Reading the interface of a minibinder and a quinone reductase

The starting design is a 63-residue minibinder that lays two helices against its target, an NAD(P)H-dependent quinone reductase from Lactobacillaceae, and pairs a strand with one of the target's. All structures and binding effects here are computed, not measured.

Target: MIVDDEAGKDKLRSYFMKFNKPQLDTCSAMIQIFGDTLAFKSYRDLWNKACEDGRITPAKRDEVLNTFLPLYEKAPKSMLVNDSTVDSTIAATQLMLIARAHGYESNPIGGYDTTKAAKVFGLDPERYVPVMAIALGKPAKDGKDEMKSARYPVDKVIEFA

Starting design: SEETEEVLEDLEEILEEVKENLQERFDQSGGSFASFFLLQAMAAVLIVIVDSDDGKVVTAKLS

In helix 1, binder I14 and V18 meet a patch around target I98. In helix 2, binder F33 and F37 touch target F68. Strand 1 runs along target residues 28 to 34, and strand 2 reaches target V3. Each mutant is built on the incumbent, the best design so far, and its mutations are kept only if it takes that place. Mutations always name binder residues.

The first mutant is F36->Q/L46->K. In the binder, F36 has no stable contact, while L46 rests against target I31 and I33. Predicted binding is greatly improved, and this becomes the incumbent. Q36 meets target W47 and F68. The strand slips by one residue, so K46 pairs with the backbone of target F34 and touches F34, L123 and Y128. Lysine may suit this position because its long stem can cover hydrophobic groups while its charge stays in water, but neither mutation is tested alone.

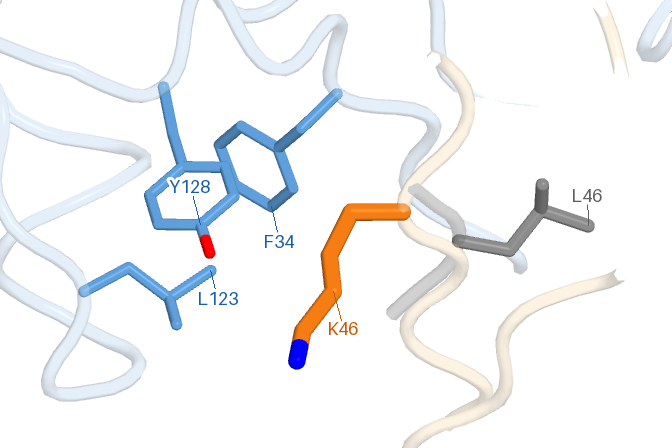
L46->K near target F34, L123 and Y128, with the old binder laid onto the new pose (old side chain gray, new orange, target residues blue). These views use one predicted model apiece and draw its polar contacts as dashes; the text counts only contacts that most of the models share.

Next comes V45->N/K56->Y. V45 sits against target I33, S88 and A91, and K56 grazes target V3, D4 and D5. The calculation strongly disfavors the pair. N45 keeps only S88, and Y56 adds nothing. A polar amide probably fits valine's largely nonpolar niche poorly.

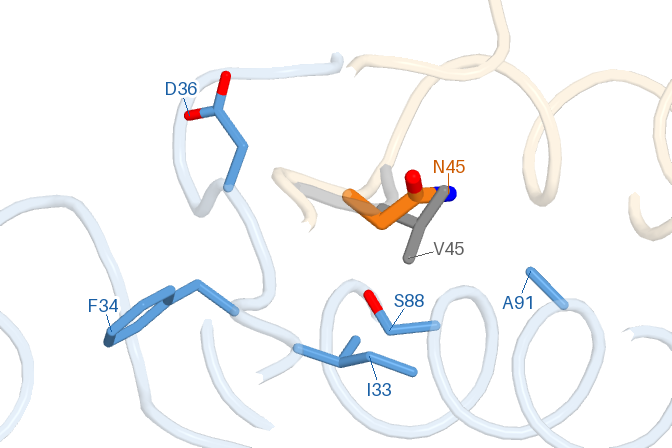
V45->N with target I33, S88 and A91.

E6->D/K46->E alters a salt bridge from E6 to target K138, along with the lysine beside target F34. Computed binding goes down. D6 loses the bridge, and E46 keeps its backbone bond and target Y128 but loses side-chain contact with F34 and L123. Both replacements may simply be too short.

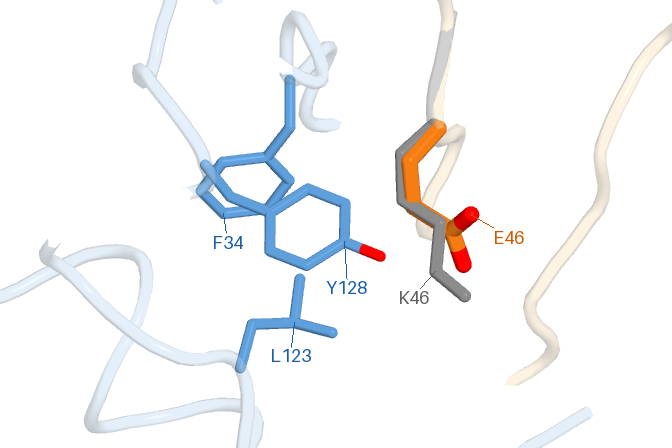
K46->E with target F34, L123 and Y128.

In D10->E/V50->G, the aspartate hydrogen-bonds to target Y104, while the valine pairs with target M30 and nestles among G8, L12 and F121. The mutant ranks far worse, and no reliable complex emerges. Glycine would empty that pocket and loosen the strand, though E10 may also contribute.

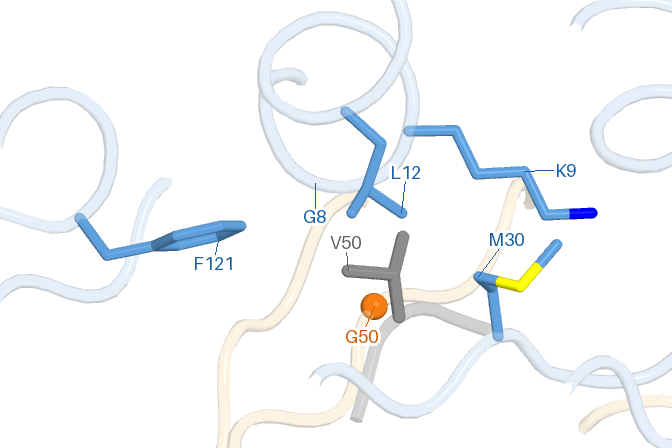
V50->G with target G8, L12, M30 and F121.

E17->D/D53->R changes a glutamate that touches target I98 and hydrogen-bonds to H102, plus a loop residue skimming target K9. The pair is predicted to be neutral, so the incumbent stays. D17 retains I98 and the hydrogen bond, and R53 finds no lasting partner. A shorter acid seems sufficient here.

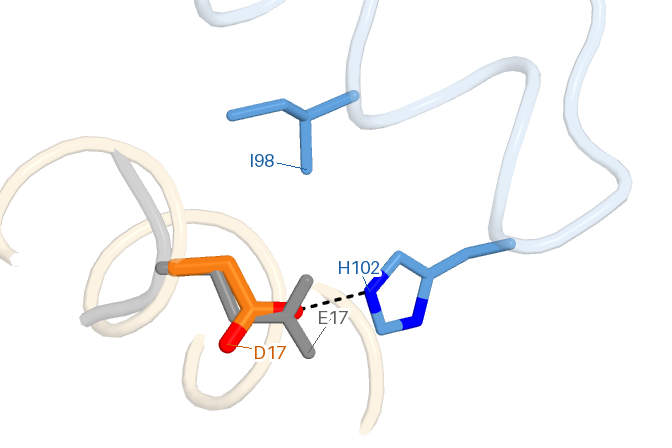
E17->D with target I98 and H102.

Q40->L/V45->M replaces the glutamine against target Y43 and the valine beside target I33, S88 and A91. Predicted binding is sharply reduced. L40 adds target Y72 and M45 adds A92, but binder K46 loses side-chain contact with target F34. Methionine may crowd the neighboring strand; extra contacts need not mean a better fit.

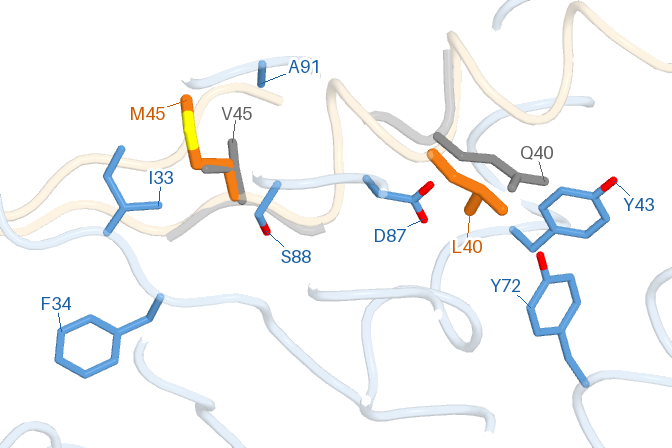
Q40->L/V45->M with target I33, Y43, Y72, S88 and A91.

L39->Y stands alone, at a helix 2 position touching target L46 and W47. It is favored by the calculation and joins the incumbent. Y39 keeps both neighbors and extends to target A50 and R55, while binder Q40 gains a hydrogen bond to target W47. The larger ring likely covers more of this surface, with a hydroxyl suited to its polar rim.

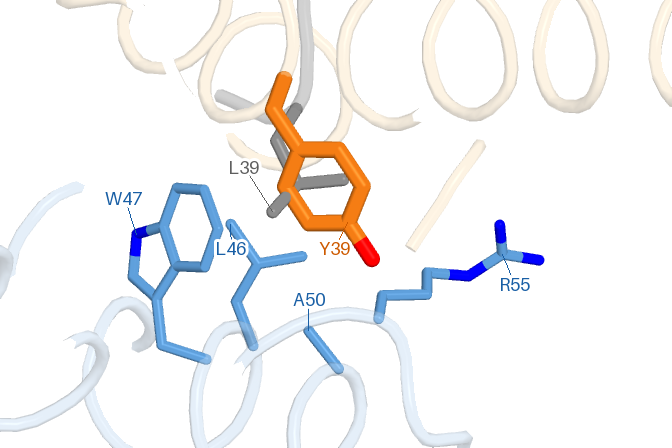
L39->Y with target L46, W47, A50 and R55.

I47->D changes a strand 1 residue lying against target I33. Computed binding falls steeply, and the binder's placement becomes uncertain. Aspartate probably pays heavily for burying its charge, and it also forms strands less readily than isoleucine.

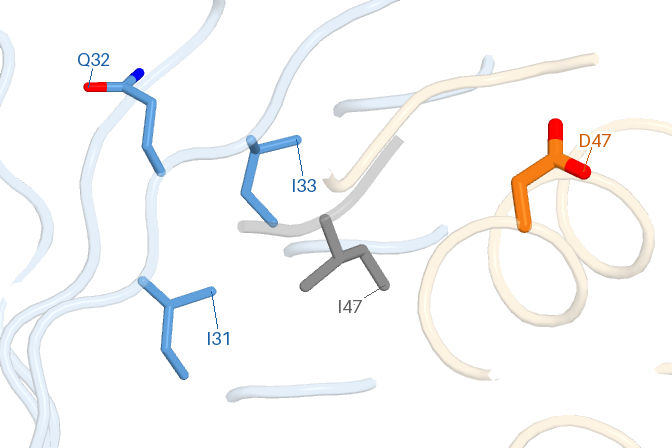
I47->D laid onto the earlier pose, with target I31, Q32 and I33.

With E17->L/L22->S, the glutamate bonded to target H102 changes alongside a leucine that only brushes target Q94. The calculation strongly disfavors this mutant and yields no dependable pose. Leucine cannot make the hydrogen bond that glutamate and aspartate share, and serine may weaken helix 1. Either could be responsible.

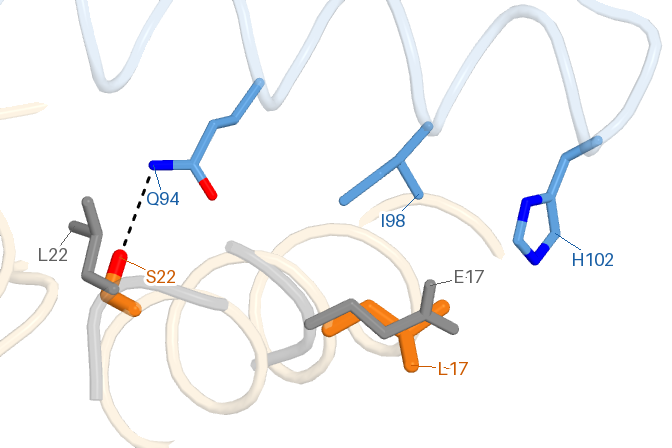
E17->L/L22->S with target Q94, I98 and H102.

L11->R/D54->E involves a leucine against target I31 and L136 and a loop residue with no regular partner. It ranks far worse, without a trustworthy complex. Arginine's bulk and charge among hydrophobic side chains are the likelier cause.

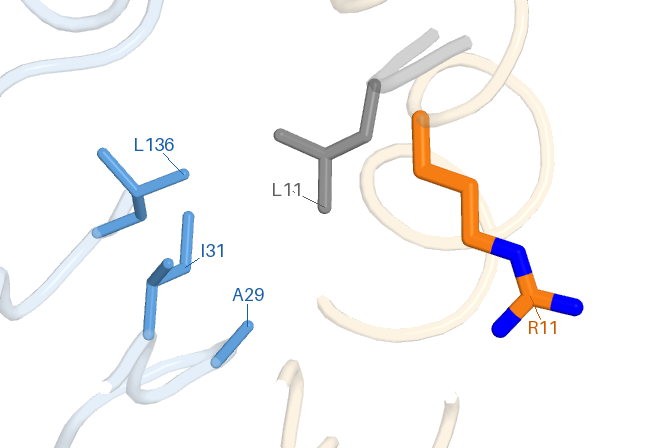
L11->R with target A29, I31 and L136.

L11->F/K46->A revisits that leucine and the lysine touching target F34, L123 and Y128. Predicted binding is much reduced. F11 keeps target I31 but loses L136, while A46 retains only Y128 and its backbone bond. The ring may be the wrong shape, and alanine appears too short to replace lysine's stem.

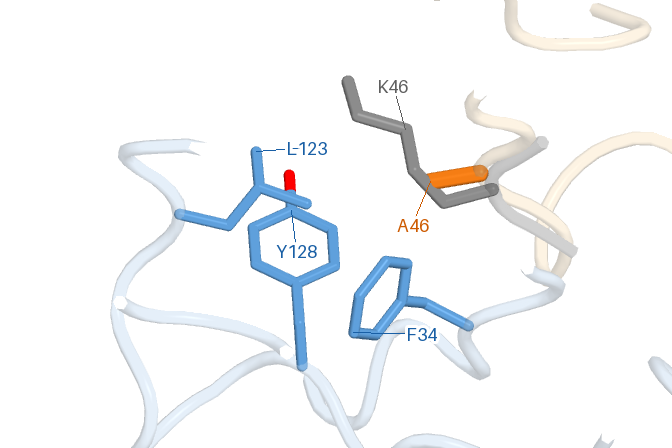
K46->A with target F34, L123 and Y128.

In A44->L/K56->R, the alanine lies against target D87, its backbone bonded to D36 and S88, and the lysine touches target V3. The pair is predicted to be highly deleterious, and no pose is well defined. Such a close backbone approach plausibly leaves no room for leucine, although arginine's role is unresolved.

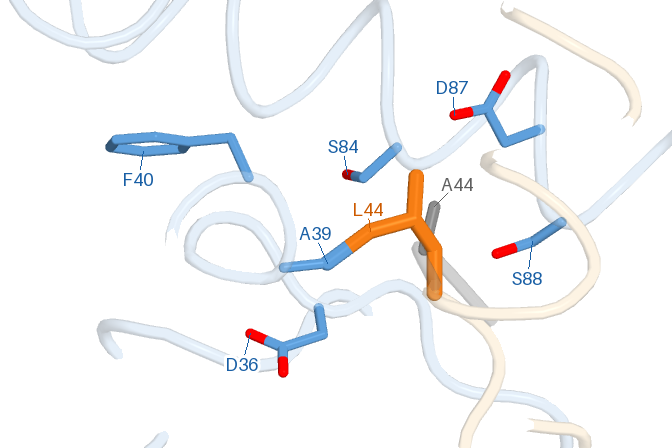
A44->L with target D36, S84, D87 and S88.

S52->A/G55->A changes the start of the turn and of strand 2. S52 bonds to target K9, C27 and S28, and G55 pairs with the backbone of target G8. Computed binding goes down sharply. A52 loses C27 but keeps the other bonds, whereas A55 loses its pairing. Position 55 may need glycine's small size or backbone freedom.

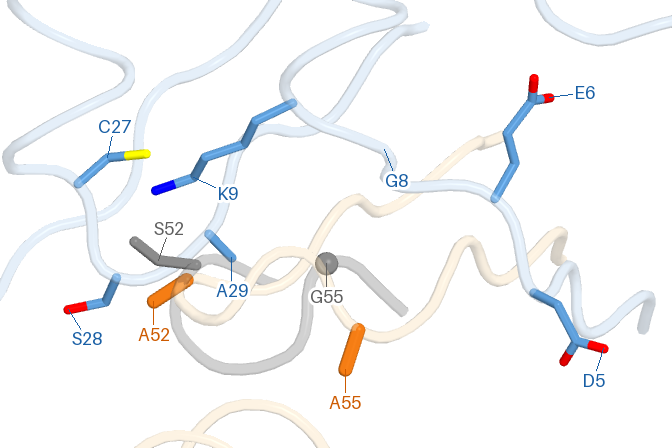
S52->A/G55->A with target G8, K9, C27 and S28.

K56->L/T59->L alters strand 2, where K56 touches target V3 and T59 grazes target M1. The mutant ranks far worse, and its docking is unreliable. These modest contacts do not explain so large an effect.

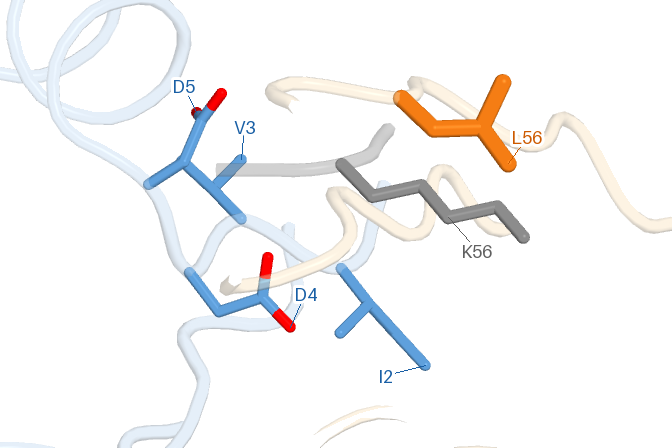
K56->L with target V3, D4 and D5.

V7->W enlarges a helix 1 residue in light contact with target S28, A29 and Y104. It is disfavored by the calculation. W7 settles against target S28, A29 and L136, but binder L11 loses L136. The indole seems to displace an existing contact.

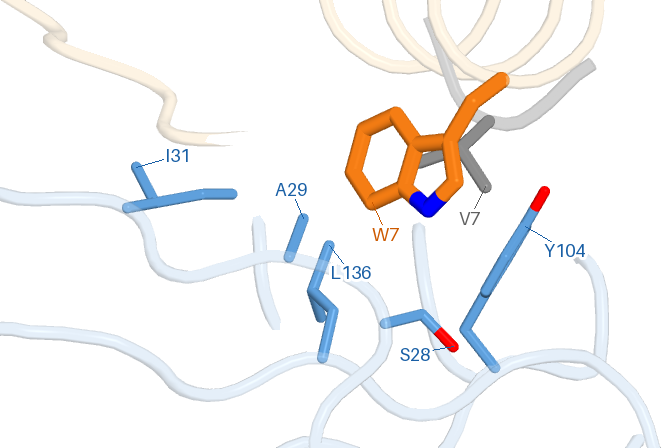
V7->W with target S28, A29, Y104 and L136.

L22->I/S52->G takes the leucine skimming target Q94 and the serine bonded to target K9, C27 and S28. Predicted binding is improved, making this the incumbent. I22 remains peripheral, G52 gives up C27 but keeps its backbone bonds, and binder V7 sits closer to target S28. Glycine may ease the turn, though isoleucine could contribute too.

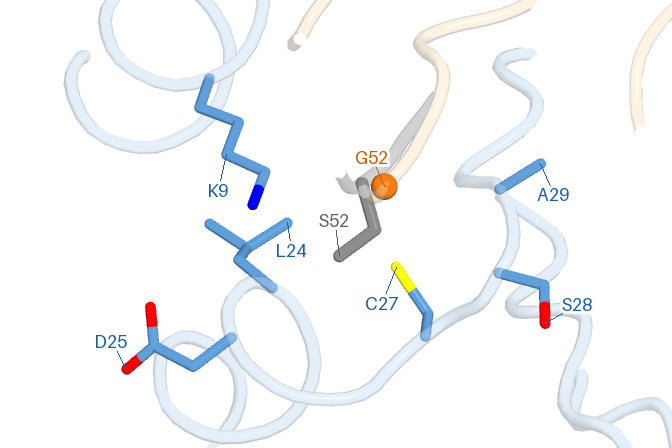
S52->G with target K9, C27 and S28.

In G31->R/V57->I, the loop glycine lies just within reach of target K60, and the valine rests on target F121. Computed binding goes down. R31 now contacts K60, while I57 trades F121 for target G8 and K11. Neighboring positive charges or the lost aromatic contact could account for this.

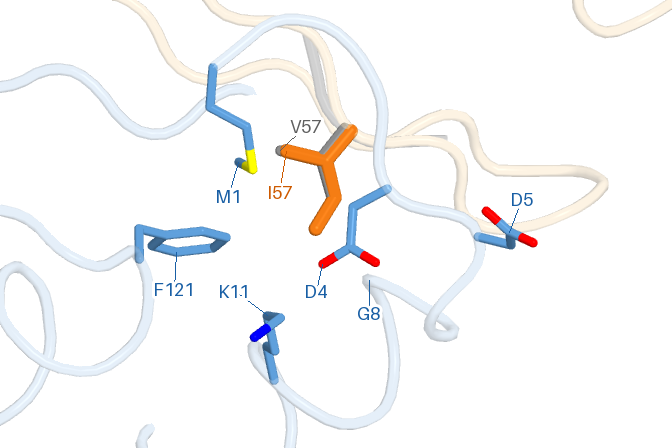
V57->I with target G8, K11 and F121.

Q40->V/D51->T changes a glutamine that touches target Y43, L46, W47 and F68 and hydrogen-bonds to W47, plus an aspartate grazing target K9, S28 and A29. The mutant ranks worse. V40 loses F68 and the hydrogen bond, while T51 stays marginal. Glutamine's reach and polar tip probably both matter.

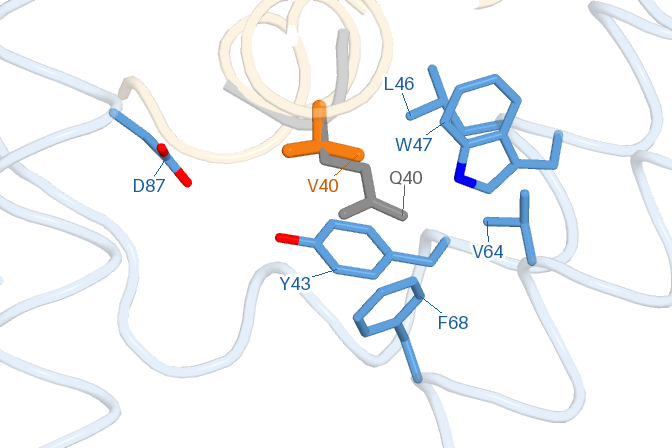
Q40->V with target Y43, L46, W47 and F68.

The best design overall carries L22->I/F36->Q/L39->Y/L46->K/S52->G. It ranks far better than the start, and its interface is confidently predicted.

Final design: SEETEEVLEDLEEILEEVKENIQERFDQSGGSFASQFLYQAMAAVKIVIVDGDDGKVVTAKLS

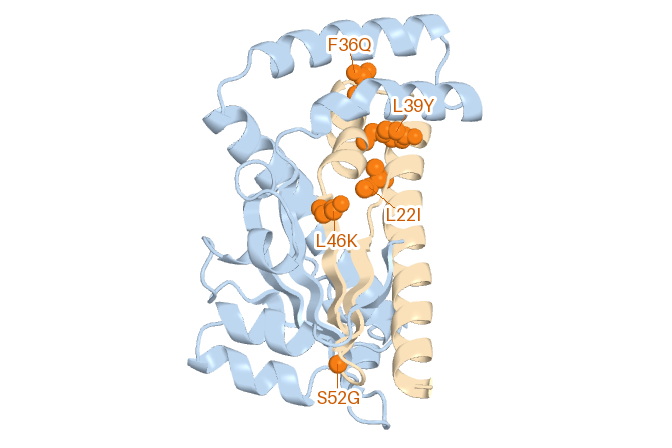
The final complex, with the target pale blue, the binder pale orange and side chains differing from the start as orange spheres.

The predictions favor a binder strand paired along target residues 28 to 34, with compact hydrophobic side chains at binder 45, 47 and 50 and lysine at 46. On helix 1, they favor leucine at 11 against target I31 and L136, an acid at 17 for target H102, and keeping the I14 and V18 contacts around target I98. Near target W47, the preferred binder residues are tyrosine at 39 and glutamine at 36 and 40. Binder 44 appears best left as alanine, and 52 and 55 as glycine. Many of these preferences rest on paired mutations and remain tentative. The calculations argue against charge at binder 11 or 47, extra bulk at 7, 44 or 45, and shortening side chains that already reach a partner at 6, 40, 46 or 50.